Scientist: The target is a polymerase nucleotidyl transferase domain-containing protein from unclassified Candidatus Micrarchaeota.

Target sequence: MVSEQDWKTARRFKAGLSKRITVAKLILFGSRARGEGTGDSDFDWIVVSPSFKGIEWHERALKKKVFDAWNAVAPADFICYTPNEFDDCSKRVSIVKKAL

Starting minibinder: MKKYELKLIRSFRVGKSSVSLYQLDDVYLLEFTDKNGKTKALYFSRSNPKRMYRYFDRIQEFFKKNKNSLDLEDAIEYKIFLEAKEV

Folding the sequences together gives this model.
């Protein structure tokens, strides 16, 4: 269960991201998404955007200034997908979920 | 213009797939590479190195416990997405 404070932080981050890239999806995962985060826990983000098209995986968050859009005190980690890449991962997750 | 140099910190293999931790300037990257050398996920962190080591260790523990999964790379992505909340 995501806390009220963390939802406020998430909405602010989405707004800041939207000034820089087209945000197809913004997804919180990890301990804060489970409601198990502390004040110093990382925010774990999946950022889905067509703006990452044509950019090497390791350069996406830096070249598209995803780090710069994050201005909260707590640290944040990012996985940056194009919509096609995210759709492919979602399909694989469904298959693994059935097997587990 | 700032140059970005990847520095390999540590890695391990599962079959032909690999999990690698890099340092790129002042951030840390966790890369999953499939059996064909294609990157499946890349995890950026501006947090301290201890958090990246913890993620690395949890991935290794997951592989040890889930040796019968259909695809260990997909199993890692499953664990990430299982807990996800869309904003």
């Amino acid at each position: 269960m995501v806390s009220e404070q963390d939802w406020k932080t998430a909405r602010r981050f989405k707004a800041g991201l939207s000034k820089r890239i087209t945000v197809a999806k913004l997804i919180l995962f990890g301990s804060r998404a489970r409601g198990e985060g502390t004040g110093d826990s990382d925010f774990d983000w999946i950022v889905v955007s067509p703006s990452f098209k044509g950019i090497e995986w390791h350069e996406r968050a830096l070249k598209k200034k995803v780090f710069d859009a994050w201005n909260a005190v707590a640290p944040a980690d990012f996985i940056c997908y194009t919509p096609n890449e995210f759709d492919d991962c979602s399909k694989r997750v469904s298959i693994v979920k059935k097997a587990l | 213009m700032k140059k970005y140099e990847l520095k390999l910190i540590r890695s391990f293999r599962v079959g032909k797939s690999s999990v690698s931790l890099y340092q790129l300037d002042d951030v840390y990257l966790l890369e999953f590479t499939d059996k064909n050398g294609k990157t499946k996920a890349l995890y950026f962190s501006r947090s301290n190195p201890k958090r990246m080591y913890r993620y690395f260790d949890r991935i290794q523990e997951f592989f040890k416990k889930n040796k019968n999964s259909l695809d260990l790379e997909d199993a890692i992505e499953y664990k990430i997405f299982l807990e996800a909340k869309e904003v």

Colleague: Every structure and outcome here is computed, and none is confirmed by experiment.

Scientist: Is changing the binder with p.Lys40Asn and p.Tyr43Ser favourable or unfavourable?

Colleague: Neither; the prediction looks neutral. Both sit in strand 4, and no reliable binding arrangement emerges with or without them. The starting design remains the parent sequence, our running best.

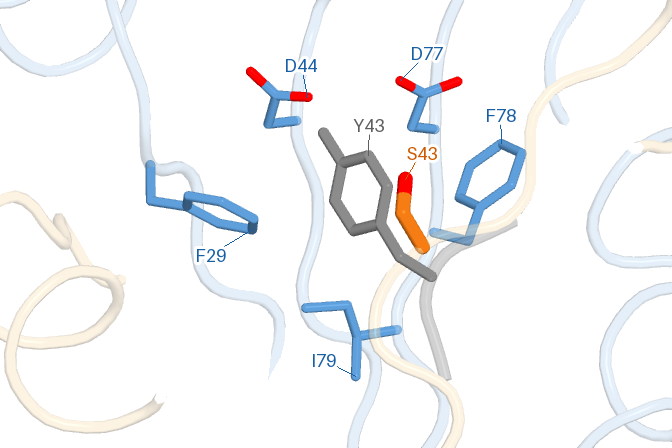
Binder change p.Tyr43Ser near target Phe29, Asp77 and Ile79, with the old side chain gray, the new one orange and target residues blue. Only one of the repeated predictions is pictured each time, with dashes for its possible hydrogen bonds; the text goes by what most predictions agree on, which may be fewer bonds.

Scientist: Do p.Tyr78Glu and p.Ala84Met enhance binding?

Colleague: No, predicted binding is unaltered. An acid in helix 2 and a longer loop side chain leave the binder's placement uncertain, so neither stays.

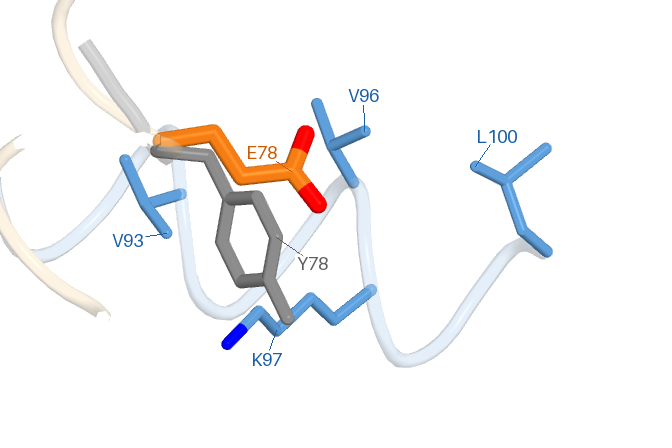
Binder change p.Tyr78Glu near target Val96 and Leu100.

Scientist: How do p.Phe44Trp and p.Phe81Tyr affect affinity?

Colleague: There is no discernible predicted effect. Contacts do emerge: binder Trp44 lies against target His58, Leu62 and Phe67, and binder Tyr81 hydrogen-bonds to the target's own Tyr81. They bring no clear advantage, and the parent sequence stands.

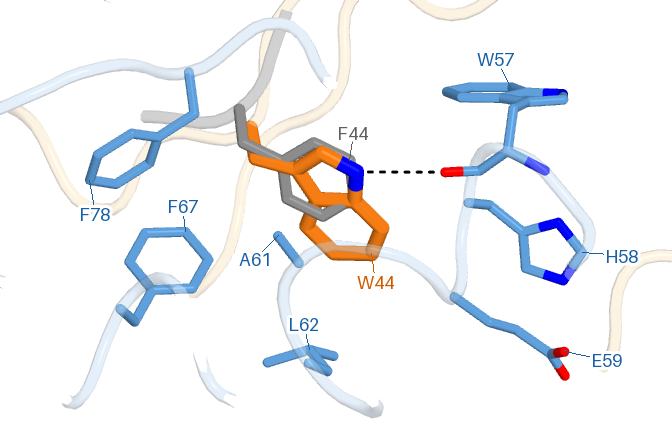
Binder change p.Phe44Trp near target His58, Leu62 and Phe67.

Scientist: Is p.Lys85Tyr favourable or unfavourable?

Colleague: Favourable in the prediction, and it carries forward. Previously unplaced, this loop position now rests against target Val2 and Ala33 and forms a backbone hydrogen bond with target Leu28. The ring may help it settle, though that bond needs no particular side chain.

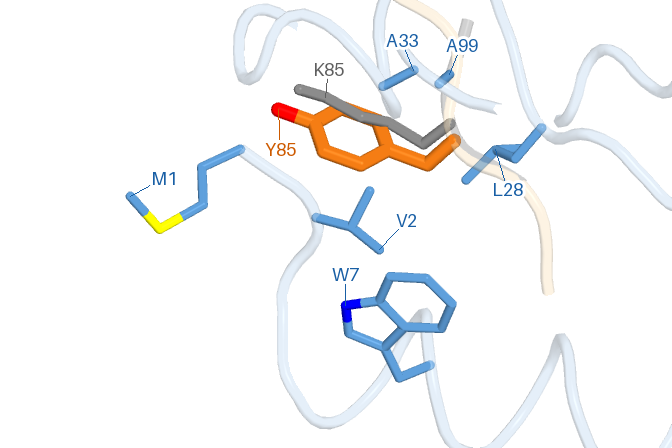
Binder change p.Lys85Tyr near target Val2, Leu28 and Ala33.

Scientist: Does the variant with p.Tyr43Met and p.Arg51Met bind better?

Colleague: Yes, it enhances predicted binding, and both stay. Binder Met43 keeps tyrosine's contacts with target Phe29 and Ile79 and adds Asp77. In helix 1, Met51 gives up arginine's salt bridge to target Asp42, which gains a hydrogen bond from binder Asn48. Flexible methionine may fit better, but neither change is isolated.

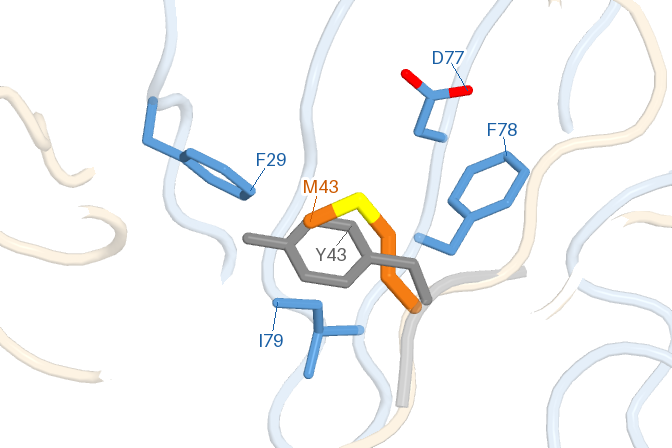
Binder change p.Tyr43Met near target Phe29, Asp77 and Ile79.

Scientist: What do p.Asn48Asp and p.Glu86Thr do to affinity?

Colleague: Predicted affinity falls sharply, and the binder loses its defined placement, so both are dropped. Binder Asn48 hydrogen-bonds to target Asp42, which could repel an aspartate. Threonine lacks the charge that pairs binder Glu86 with target Lys25. Either could be responsible.

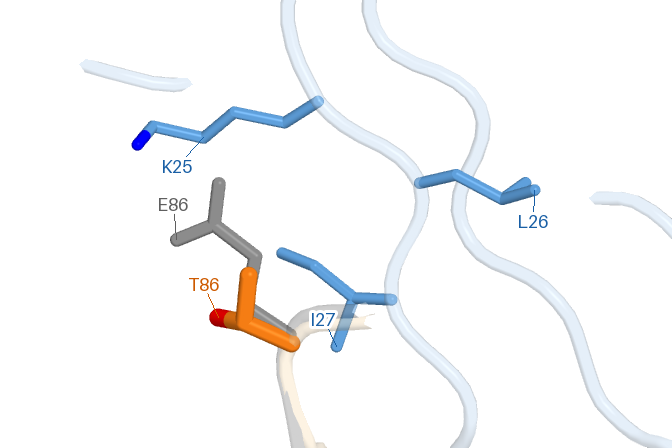
Binder change p.Glu86Thr near target Lys25 and Ile27.

Scientist: Are p.Phe44Ile and p.Tyr85Lys favourable or unfavourable?

Colleague: The model finds them favourable, and both join the parent sequence. Binder Ile44 trades target His58 and Ala61 for Leu62, keeping Phe67 and the backbone bond to Phe78. A branched side chain plausibly suits this strand and its hydrophobic surroundings, though the credit cannot be separated. Restored Lys85 makes tyrosine's contacts, so that ring is dispensable here.

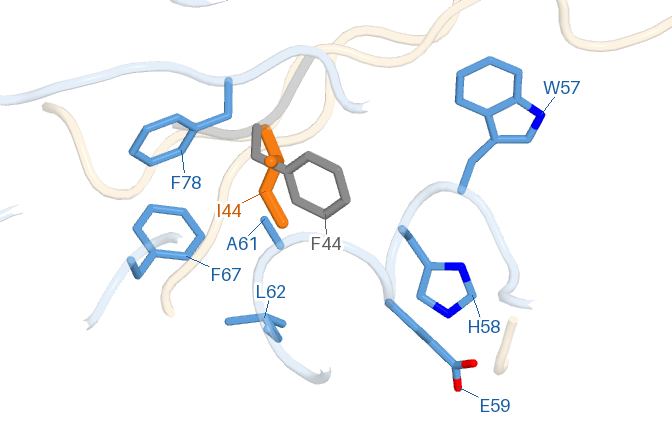
Binder change p.Phe44Ile near target Leu62, Phe67 and Phe78.

Scientist: Do p.Lys40Glu and p.Glu83Asp enhance binding?

Colleague: No, they greatly reduce predicted binding and are discarded. Binder Asp83 preserves the salt bridge to target Arg34, and position 40 only grazes the target either way. Binder Ala41 and Leu42 lose contacts with target Tyr81, Trp57 and His58, which suggests strand 4 shifts.

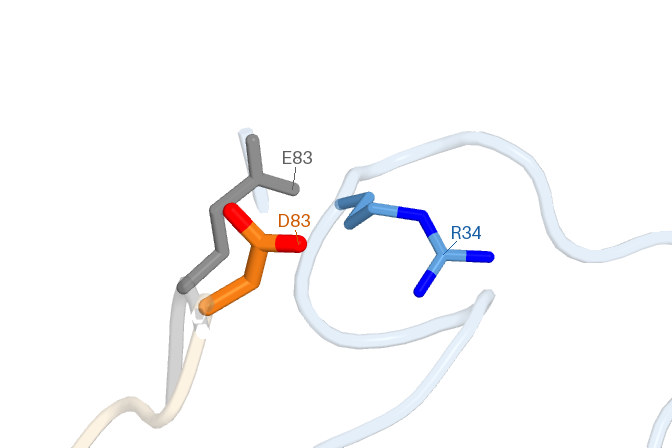
Binder change p.Glu83Asp near target Arg34.

Scientist: How does affinity respond to p.Ala41Phe and p.Glu86Trp?

Colleague: It decreases in the prediction, so neither stays. Binder Phe41 reaches target Trp57 and Ile79 as well as Tyr81. Binder Trp86 still touches target Lys25 and Ile27 but cannot form the salt bridge, a loss that may outweigh the extra packing.

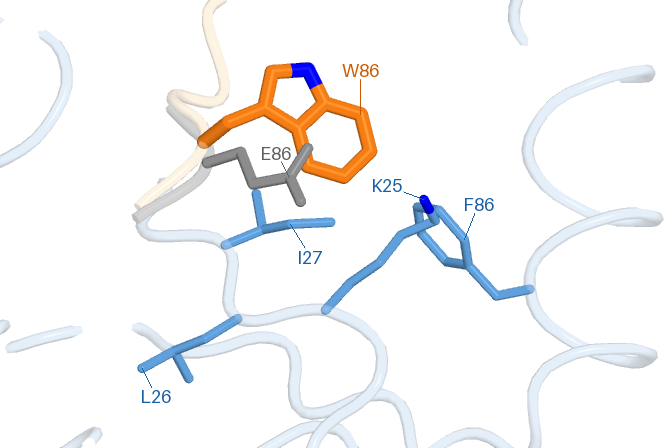
Binder change p.Glu86Trp near target Lys25 and Ile27.

Scientist: Are p.Thr39Trp and p.Lys85Arg favourable or unfavourable?

Colleague: Strongly unfavourable, as modelled, and not retained. Binder position 39 still meets target Trp57, and 85 keeps its partners. However, binder Leu42, Ala84 and Val87 lose target Trp57, Phe29 and Arg11 respectively. The added bulk may displace its neighbours.

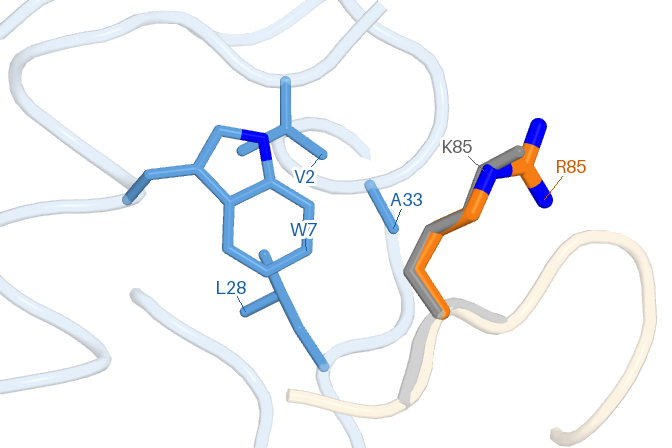
Binder change p.Lys85Arg near target Val2, Leu28 and Ala33.

Scientist: Does p.Ala41Val enhance binding?

Colleague: No, predicted binding drops steeply, and alanine stays. Binder Ala41 sits against target Tyr81, whereas valine leaves the complex unresolved. Branching beside the backbone may fit poorly here; size alone is an unlikely explanation, since the phenylalanine variant still docks.

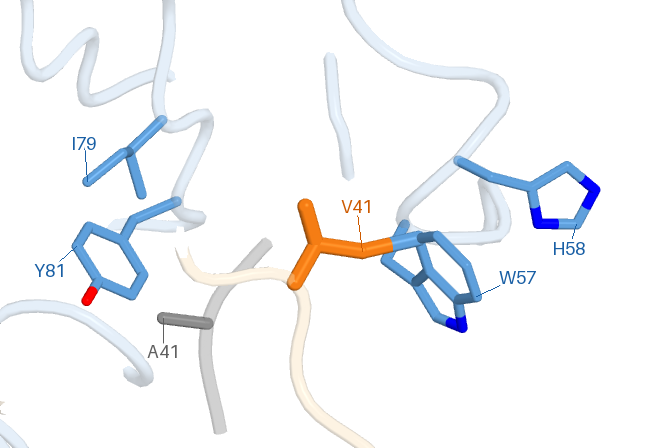
Binder change p.Ala41Val near target Trp57 and Tyr81.

Scientist: What effect do p.Tyr55Lys and p.Asp74Thr have on affinity?

Colleague: Predicted affinity increases, and both carry forward. Binder Tyr55 touches target Phe29 and hydrogen-bonds to Asp44; lysine instead forms salt bridges with target Asp42, Asp44 and Asp77. Binder Thr74 replaces a salt bridge to target Arg92 with a hydrogen bond, still touching Val96. A positive charge in that acidic cluster is an appealing explanation, but it is not tested alone.

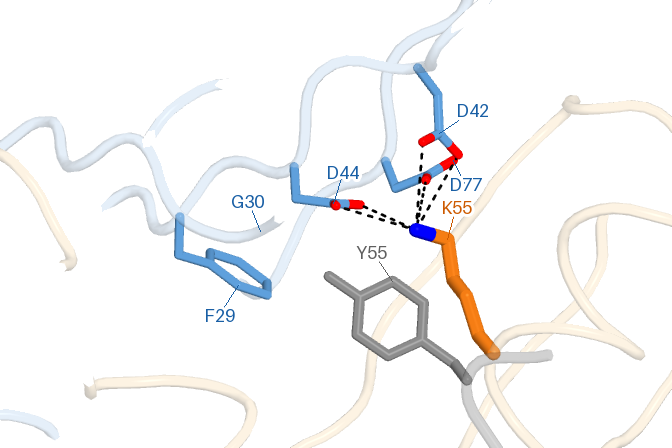
Binder change p.Tyr55Lys near target Asp42, Asp44 and Asp77.

Scientist: Are p.Ser45Ile and p.Arg46Gly favourable or unfavourable?

Colleague: They are predicted to be very unfavourable, and are dropped. Isoleucine lacks the hydroxyl through which binder Ser45 bonds to target Asp77. Binder Arg46 lies against target Phe67, which glycine hardly reaches. Both losses could loosen this end of strand 4.

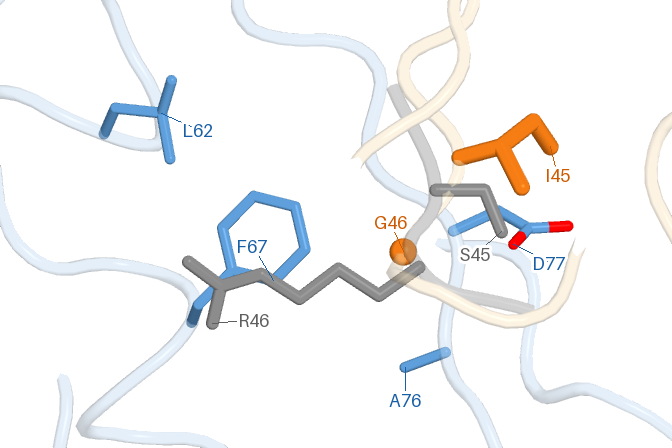
Binder changes p.Ser45Ile and p.Arg46Gly near target Phe67 and Asp77.

Scientist: Do p.Val27Asn and p.Ala41Pro improve binding?

Colleague: No, modelled binding is much weaker, so the parent sequence stands. Binder Asn27 gains contact with target Phe67, but position 41 moves from target Tyr81 to Trp57, and binder Leu42 loses target Trp57 and His58. Proline, lacking a backbone hydrogen-bond donor, may distort the strand.

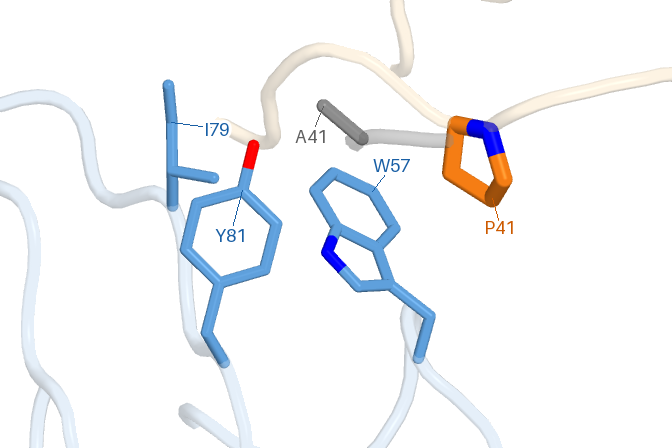
Binder change p.Ala41Pro near target Trp57 and Tyr81.

Scientist: How do p.Ser45Ile and p.Phe81Leu affect affinity?

Colleague: Computed affinity decreases, and neither is kept. The hydrogen bond to target Asp77 disappears again. Binder Leu81 retains target Phe86 and Val93 but loses phenylalanine's contacts with Ile46, Tyr81 and Cys89, perhaps underfilling that pocket.

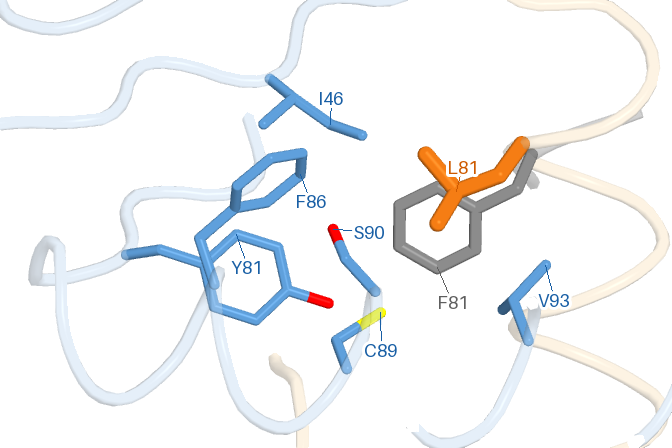
Binder change p.Phe81Leu near target Ile46, Tyr81, Phe86 and Val93.

Scientist: Is p.Lys85Asn favourable or unfavourable?

Colleague: Unfavourable in the prediction, so lysine stays. Asparagine keeps the backbone bond to target Leu28 and adds a hydrogen bond to target Ala33's backbone, but loses Trp7. Binder Ala84 also loses target Phe29. The new bond apparently does not repay the lost packing.

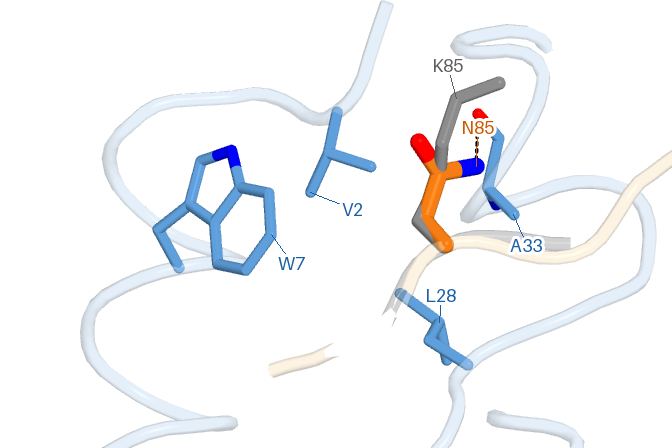
Binder change p.Lys85Asn near target Val2, Trp7 and Ala33.

Scientist: Which design comes out best?

Colleague: The one carrying p.Tyr43Met, p.Phe44Ile, p.Arg51Met, p.Tyr55Lys and p.Asp74Thr. Its interface is confidently modelled, and its predicted binding far exceeds the starting design's.

Final sequence: MKKYELKLIRSFRVGKSSVSLYQLDDVYLLEFTDKNGKTKALMISRSNPKMMYRKFDRIQEFFKKNKNSLDLETAIEYKIFLEAKEV

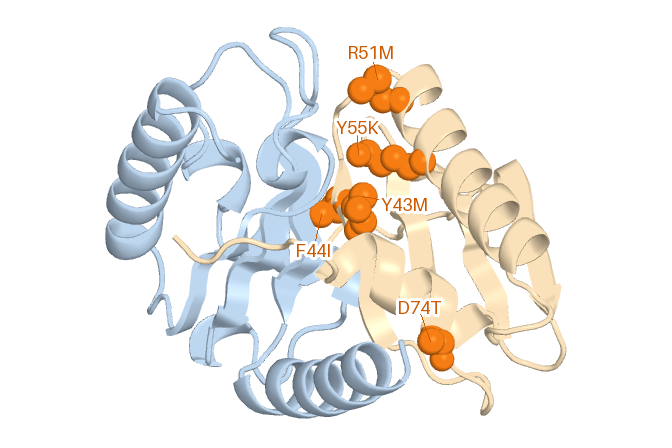
The final complex, with the target pale blue, the binder pale orange and side chains that differ from the start as orange spheres.

Scientist: What does this target want from a binder?

Colleague: The predictions favour backbone pairing, from binder Ile44 to target Phe78 and from binder Lys85 and Val87 to target Leu28 and Leu26. Hydrophobic side chains support it: Met43 against target Phe29 and Ile79, Ile44 against Leu62 and Phe67, and aromatic Phe81 in the pocket by target Val93. Binder position 41 does best as alanine, and 85 as lysine rather than asparagine.

They also favour matched polarity. Binder Lys55, Ser45 and Ser47 serve the target's aspartate cluster, while binder Glu86 pairs with target Lys25, and binder Glu73 and Glu77 with target Arg92.

The predictions argue against valine or proline at binder position 41, an acid at 48, and removing the hydroxyl at 45 or the charge at 86, although among these only valine is tested alone.